Student: A phenylalanine on a helix, with lysines and an arginine nearby, marks this site on the protein component of Moraxella ribonuclease P.

The target sequence is: MTNYHFGKSQRLLKPDEFRQVFDAPLKKVHGEHLLVFVQKNNTSHARLGLAITKKKLKRAVDRNYIKRITREAFRHASVEMGAVDVVLIIKKNYTKDWDMYAEIVKIFEKIKNSYPKTTPNKNLIPSENLTTNQQNNAQERTPC

The starting design, an 82-residue minibinder, is: SIETKDLIQGLAALAAIDYSYYKERGAPEELLRKFEDIYKELEILLEKVEAGEETEEIREKVREYRRILYGLAREYEKVANQ

This is the structural model for those sequences.
Amino acid sequence: MTNYHFGKSQRLLKPDEFRQVFDAPLKKVHGEHLLVFVQKNNTSHARLGLAITKKKLKRAVDRNYIKRITREAFRHASVEMGAVDVVLIIKKNYTKDWDMYAEIVKIFEKIKNSYPKTTPNKNLIPSENLTTNQQNNAQERTPC
Amino acid sequence: SIETKDLIQGLAALAAIDYSYYKERGAPEELLRKFEDIYKELEILLEKVEAGEETEEIREKVREYRRILYGLAREYEKVANQ
Repeated sequence: MTNYHFGKSQRLLKPDEFRQVFDAPLKKVHGEHLLVFVQKNNTSHARLGLAITKKKLKRAVDRNYIKRITREAFRHASVEMGAVDVVLIIKKNYTKDWDMYAEIVKIFEKIKNSYPKTTPNKNLIPSENLTTNQQNNAQERTPC
Repeated sequence: SIETKDLIQGLAALAAIDYSYYKERGAPEELLRKFEDIYKELEILLEKVEAGEETEEIREKVREYRRILYGLAREYEKVANQ
């Protein structure tokens, strides 16, 4: 339920939004065919930008396929990602043995593990019971 | 360095994104050609770096293309918003 609304707010669309991902320091994740850039953003959620070019993937059917499966994988992985912008590009030309989906999933798992969503549980509720030392008021259950 | 190769790939992707974005919005062919030329030049530099031929001259060219790329988009947006 939580990720069925992968809409425009979760996509990088404008050039300025893409450019901000490449501000220093440059953070990246390599796959065999894919290069993915990651940058913390000022929103409350993860966003995905796709830079799939004809020069790296000549057939439109293949470009549409990778876009579709990347968005699907991102919809699932982003539920547990922090507020990062993720830009995916193709660094190595298509080969028939390329398992696109497996590579995308592996990359997104790495990003999720490196940039976990912090839980806003307790939402900054002061831990007044902490002075009484009640067990685990959950304000420190951030998944760091 | 590894950072130079990755930066070139990122900048080439940005040039391609700018090309597509502005083409869909009816930008002049003159602007579109400039983005395409930047993309082609960055791909040439990438081939050299991947072949182990990275030099300070190449790193300087990459920084120059980055400035040109960012400047082109900014200048066009200023005019288009008038």

Tutor: The structures and outcomes we discuss all come from computational prediction, and none is measured. Each change is made on the best design so far, the current lead.

Student: What does D6R do? In the binder's first helix, Asp6 forms a salt bridge with target Lys28 and a hydrogen bond to target His30.

Tutor: The design is predicted to bind far more weakly, so Asp6 stays. Arginine keeps the hydrogen bond and lies against target Lys28, His30 and Leu35, but the salt bridge is gone. A positive charge beside that lysine probably turns attraction into repulsion.

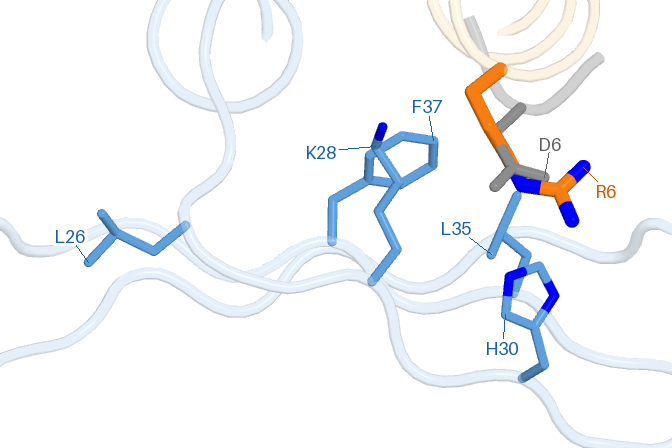
D6R, with the old side chain in gray, the new in orange, and target residues including Lys28, His30 and Leu35 in blue. Each close-up shows one of several predicted models, with close polar atoms joined by dashes; a bond that most other predictions lack is treated as absent in the text.

Student: And Y76S? Tyr76, in the binder's third helix, has no consistent contact with the target.

Tutor: The modelled interaction gets stronger, and this becomes the current lead. Serine makes no lasting contact either, but binder Arg66 gains a salt bridge with target Asp23. The benefit may be indirect, through how this helix settles.

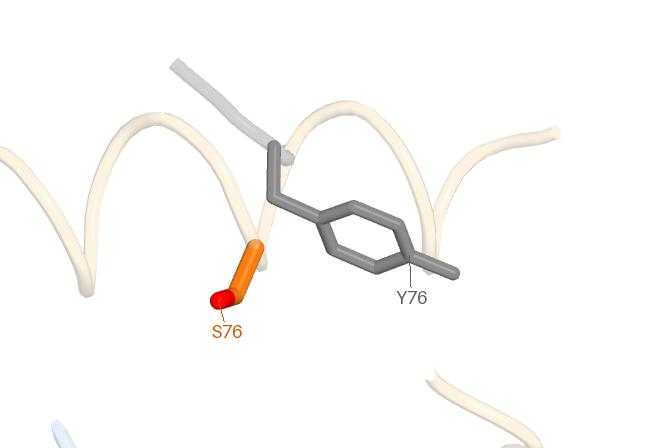
Y76S, with no target residue near enough to draw.

Student: What about Y21F? Binder Tyr21 rests on target Pro15.

Tutor: Predicted binding is about the same, so tyrosine stays. Phenylalanine touches target Lys14 and Pro15, suggesting that the ring serves without its hydroxyl.

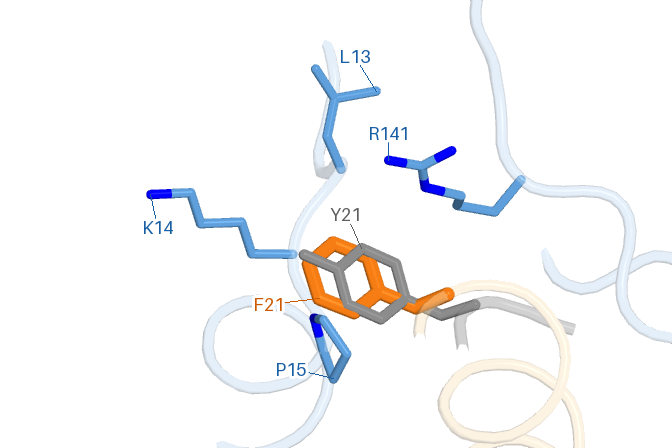
Y21F beside target Leu13, Lys14 and Pro15.

Student: Gly10, in the binder's first helix, only grazes target Phe22 and Phe37. What comes of G10A?

Tutor: It is predicted to bind more tightly, so the current lead now carries Y76S+G10A. The new methyl group sits against both rings, probably filling a small hydrophobic gap. Alanine also favors a helix more than glycine does.

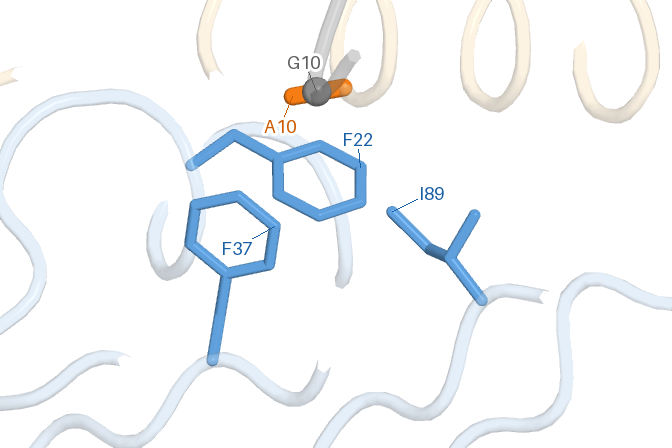
G10A among target Phe22, Phe37 and Ile89.

Student: How does Q9Y fare? Binder Gln9 lies against target Leu35.

Tutor: The modelled interaction hardly shifts, and the change is dropped. Tyrosine keeps that contact and reaches target Lys91, perhaps too exposed a contact to add much.

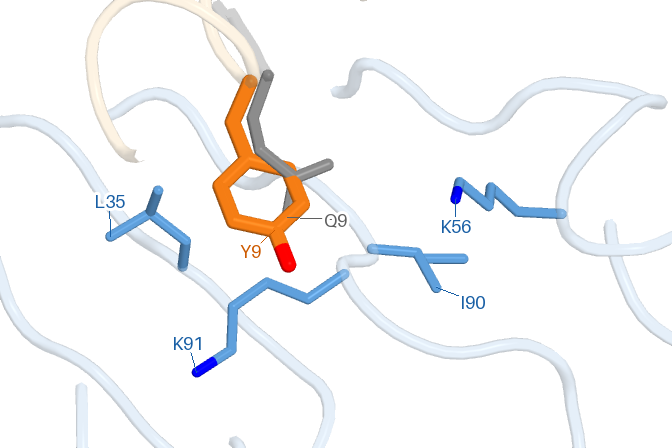
Q9Y near target Leu35 and Lys91.

Student: In the binder's third helix, Tyr70 touches target Arg19 and Asp23, hydrogen bonding to the latter. What does Y70F do?

Tutor: It is predicted to be harmful, so tyrosine remains. Phenylalanine still meets target Arg19 but loses Asp23, while binder Ile2 picks up target Phe37. A ring without its polar tip may be poorly suited to these charged neighbors.

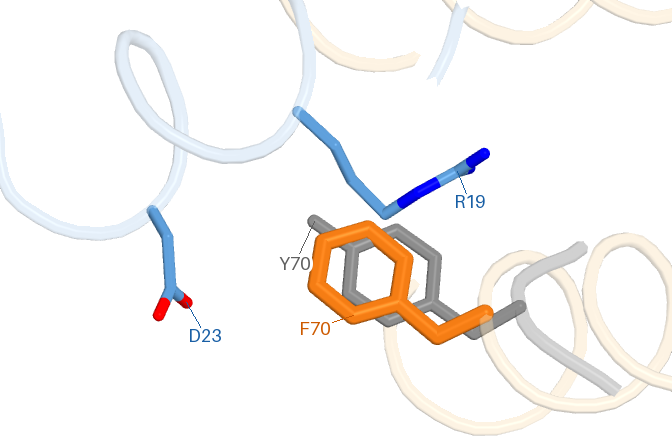
Y70F beside target Arg19 and Asp23.

Student: And I2W? Ile2, in the binder's opening loop, just brushes target Lys28 and Phe37.

Tutor: Predicted binding stays level, and the current lead stands. Tryptophan settles on target Pro25 and Phe37, while binder Asp6 loses its packing against target Lys28. Gain and loss may cancel.

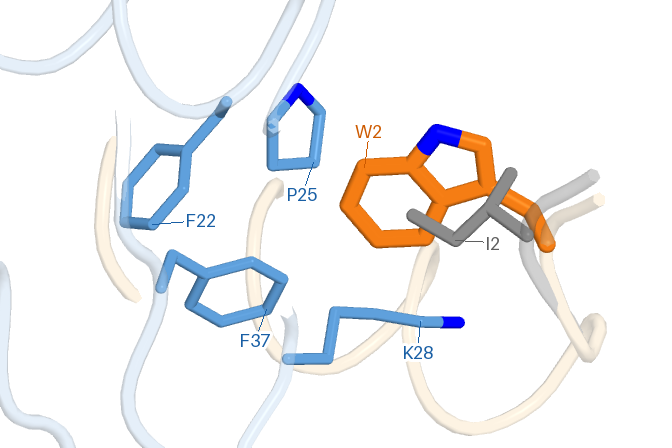
I2W with target Pro25, Lys28 and Phe37.

Student: What about R25H? Binder Arg25 makes no regular contact with the target.

Tutor: It is predicted to be harmless, but brings no gain and is not kept. Histidine also stays off the target, which probably explains this.

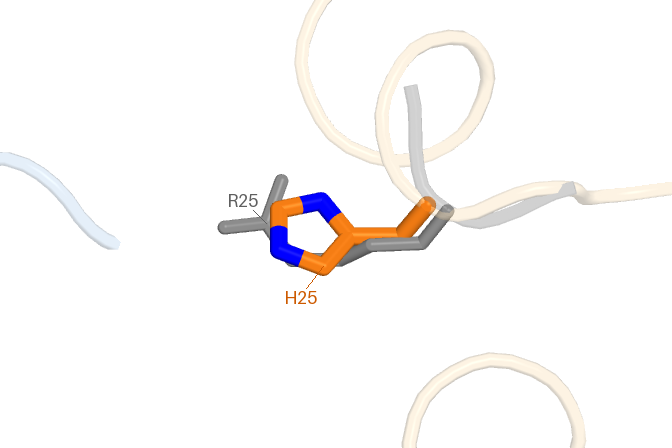
R25H, with no target residue within drawing range.

Student: What if binder Gln9, which touches target Leu35, takes the change Q9M?

Tutor: The design is predicted to bind about as well, so glutamine stays. Like tyrosine, methionine contacts target Leu35 and Lys91. Extra hydrophobic surface seems to earn little here.

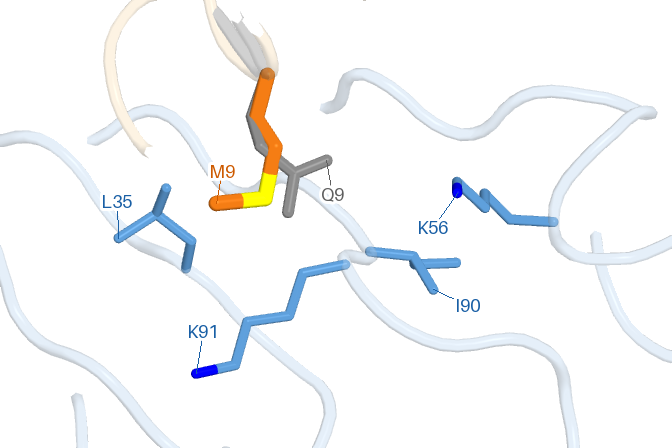
Q9M near target Leu35 and Lys91.

Student: In the current lead, binder Tyr21 touches both Lys14 and Pro15 of the target. What does Y21W do?

Tutor: The modelled interaction is much the same, and the change is set aside. Tryptophan adds target Leu13 to those contacts, and binder Ile2 meets target Phe37. The smaller ring apparently covers this patch well enough.

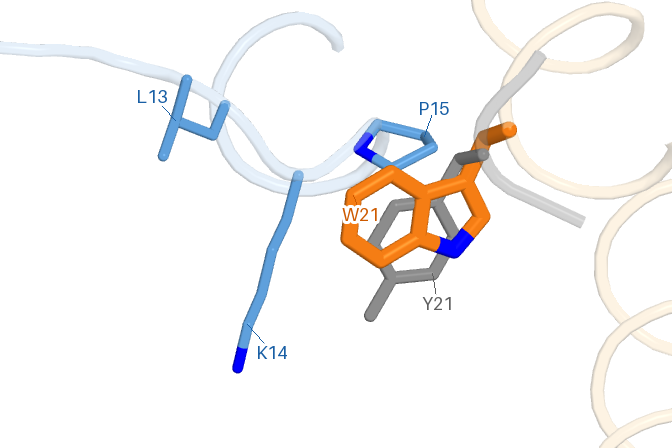
Y21W beside target Leu13, Lys14 and Pro15.

Student: Asp18, in the binder's first helix, forms a salt bridge with target Arg19. How does D18E do?

Tutor: It is predicted to be neutral, so aspartate stays. Glutamate leans on target Pro15 instead of pairing with Arg19, and the bridge from binder Arg66 to target Asp23 also goes. The contacts do not explain why these losses cost so little.

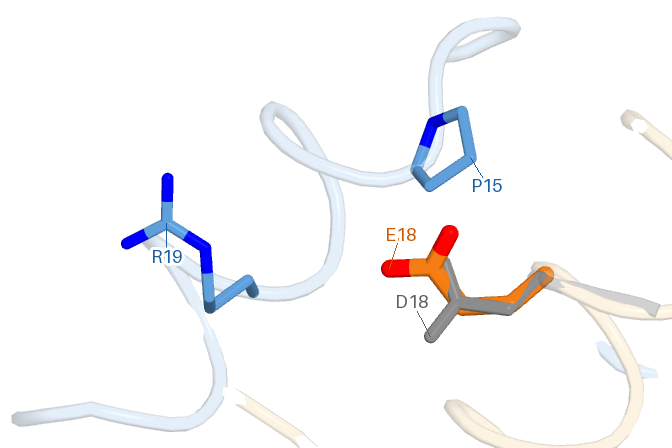
D18E with target Pro15 and Arg19.

Student: And D18M, which removes the charge facing target Arg19?

Tutor: Again predicted binding barely moves, and the current lead holds. Methionine and binder Tyr22 both come against target Pro15, and the same salt bridges disappear. Packing may compensate, or these bridges may be worth little in water.

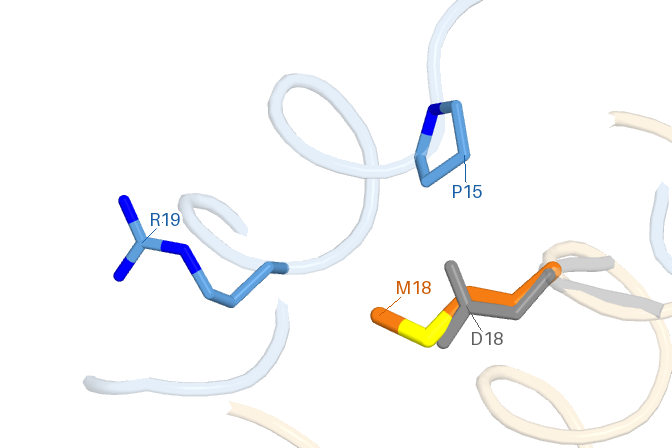
D18M with target Pro15 and Arg19.

Student: What does Y21F do now that binder Ala10 is in place and Tyr21 rests on target Lys14 and Pro15?

Tutor: The modelled interaction is essentially unchanged, so tyrosine is retained. Phenylalanine keeps both contacts, again suggesting that the hydroxyl is dispensable.

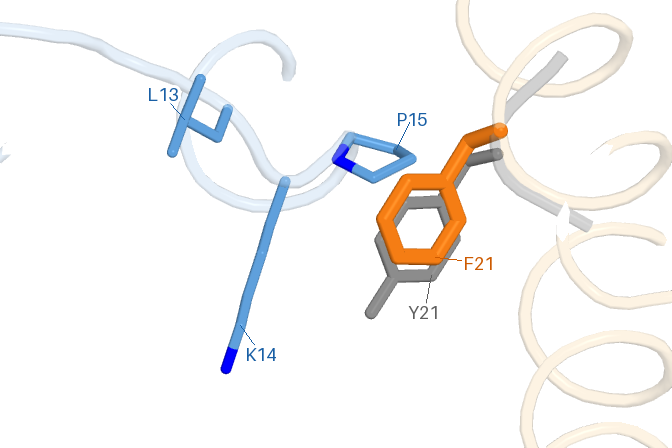
Y21F next to target Leu13, Lys14 and Pro15.

Student: How about I2L, where binder Ile2 skims target Lys28 and Phe37?

Tutor: This is predicted to be harmless, with no gain to carry forward. Leucine fits against target Pro25, Lys28 and Phe37, and binder Leu14 gains target Phe18. The chain end may be too mobile for its contacts to matter much.

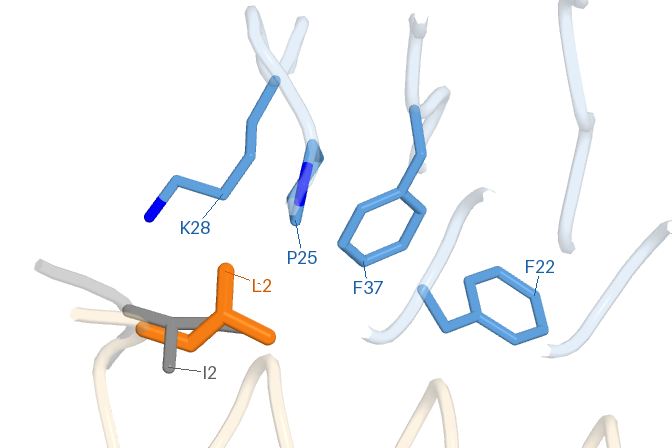
I2L with target Pro25, Lys28 and Phe37.

Student: Ala16, in the binder's first helix, scarcely reaches target Thr53. What follows from A16H?

Tutor: Predicted affinity is similar, so alanine stays. Histidine lies against that threonine and binder Gln9 hydrogen bonds to the backbone of target Lys91, but binder Ala13 loses target Ile89. It looks like an even trade.

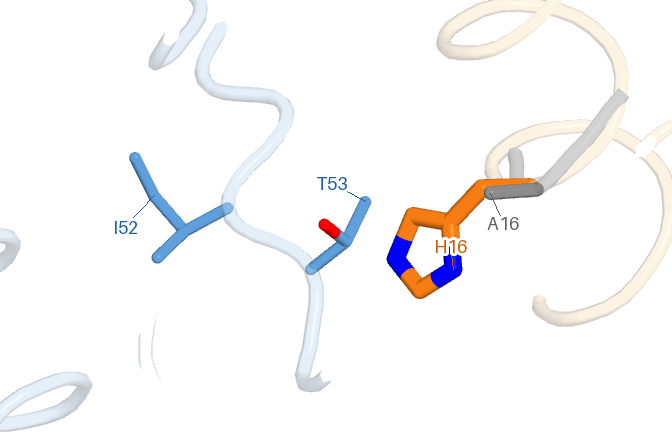
A16H near target Ile52 and Thr53.

Student: Binder Ala10 sits against target Phe22 and Phe37. What does A10W do?

Tutor: The modelled interaction gets weaker, and alanine is kept. Tryptophan touches the same rings, and binder Gln9 gains a hydrogen bond to the backbone of target Lys91. The indole is probably too bulky for the helix to sit comfortably.

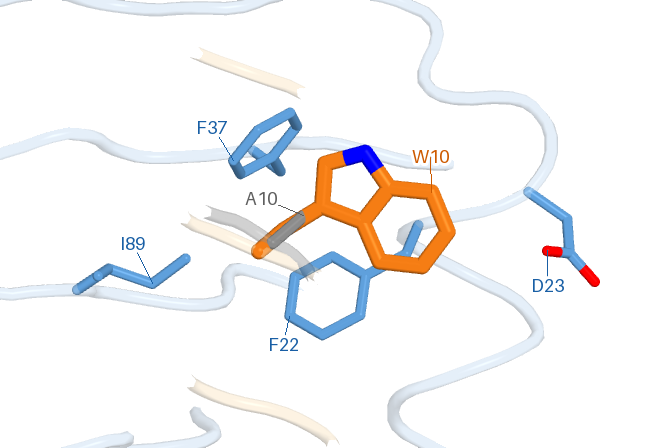
A10W among target Phe22, Phe37 and Ile89.

Student: And A10F, replacing the same alanine against target Phe22 and Phe37?

Tutor: This design is also predicted to bind more weakly and is dropped. The new ring contacts target Phe18 as well as Phe22 and Phe37. Binder Ile2 and Leu7 now meet target Phe22, but binder Leu14 loses it. That reshuffling suggests crowding, despite the added contacts.

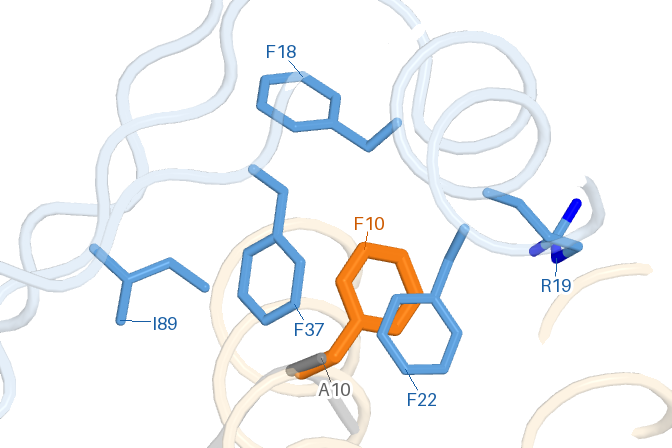
A10F among target Phe18, Phe22 and Phe37.

Student: What about Y70I? Binder Tyr70 lies on target Arg19 and Asp23 and hydrogen bonds to the aspartate.

Tutor: Predicted binding is about equal, and the current lead stays. Isoleucine only grazes target Arg19 and makes no hydrogen bond, so losing that bond cannot alone explain the result for Y70F. A bare aromatic ring may be the drawback, but the contacts leave this unresolved.

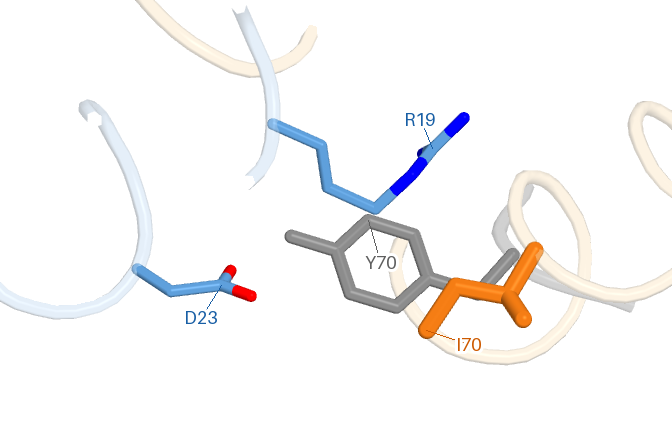
Y70I beside target Arg19 and Asp23.

Student: Which design comes out best overall?

Tutor: The one carrying Y76S+G10A. It is predicted to bind more tightly than the start, and its interface is modelled with confidence.

Its sequence is: SIETKDLIQALAALAAIDYSYYKERGAPEELLRKFEDIYKELEILLEKVEAGEETEEIREKVREYRRILYGLARESEKVANQ

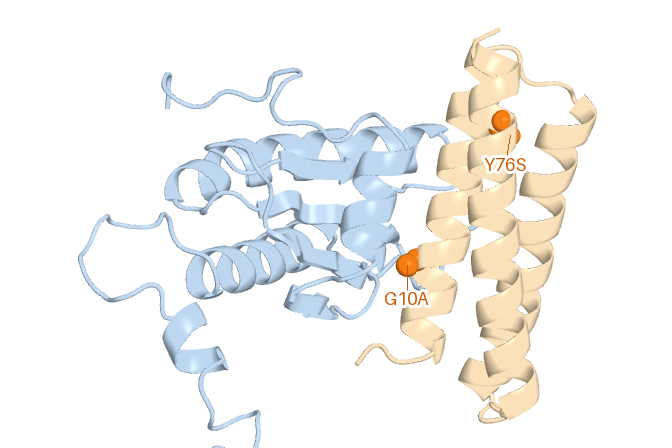
The final complex, with the target pale blue, the binder pale orange and the side chains changed by Y76S+G10A as orange spheres.

Student: So what does this target want from a binder?

Tutor: The predictions favor a helix laying a compact hydrophobic face, here binder Ala10, Ala13, Leu14 and Ile17, across target Phe18, Phe22, Phe37 and Ile89. At binder position 10, they prefer alanine to glycine and to large rings. Around that core, they favor an acidic side chain at binder position 6, facing target Lys28 and His30. Binder Tyr39 and Glu43 meet target Lys55 and Lys56, though neither is varied here.

In the binder's third helix, Arg66 and Tyr70 engage target Asp23, and serine is favored over tyrosine at position 76, away from the interface. Binder positions 2, 9, 16, 18, 21 and 25 tolerate the changes tried without predicted gain, even where contacts are added. The predictions argue against arginine at binder position 6, bulky aromatics at 10 and phenylalanine at 70.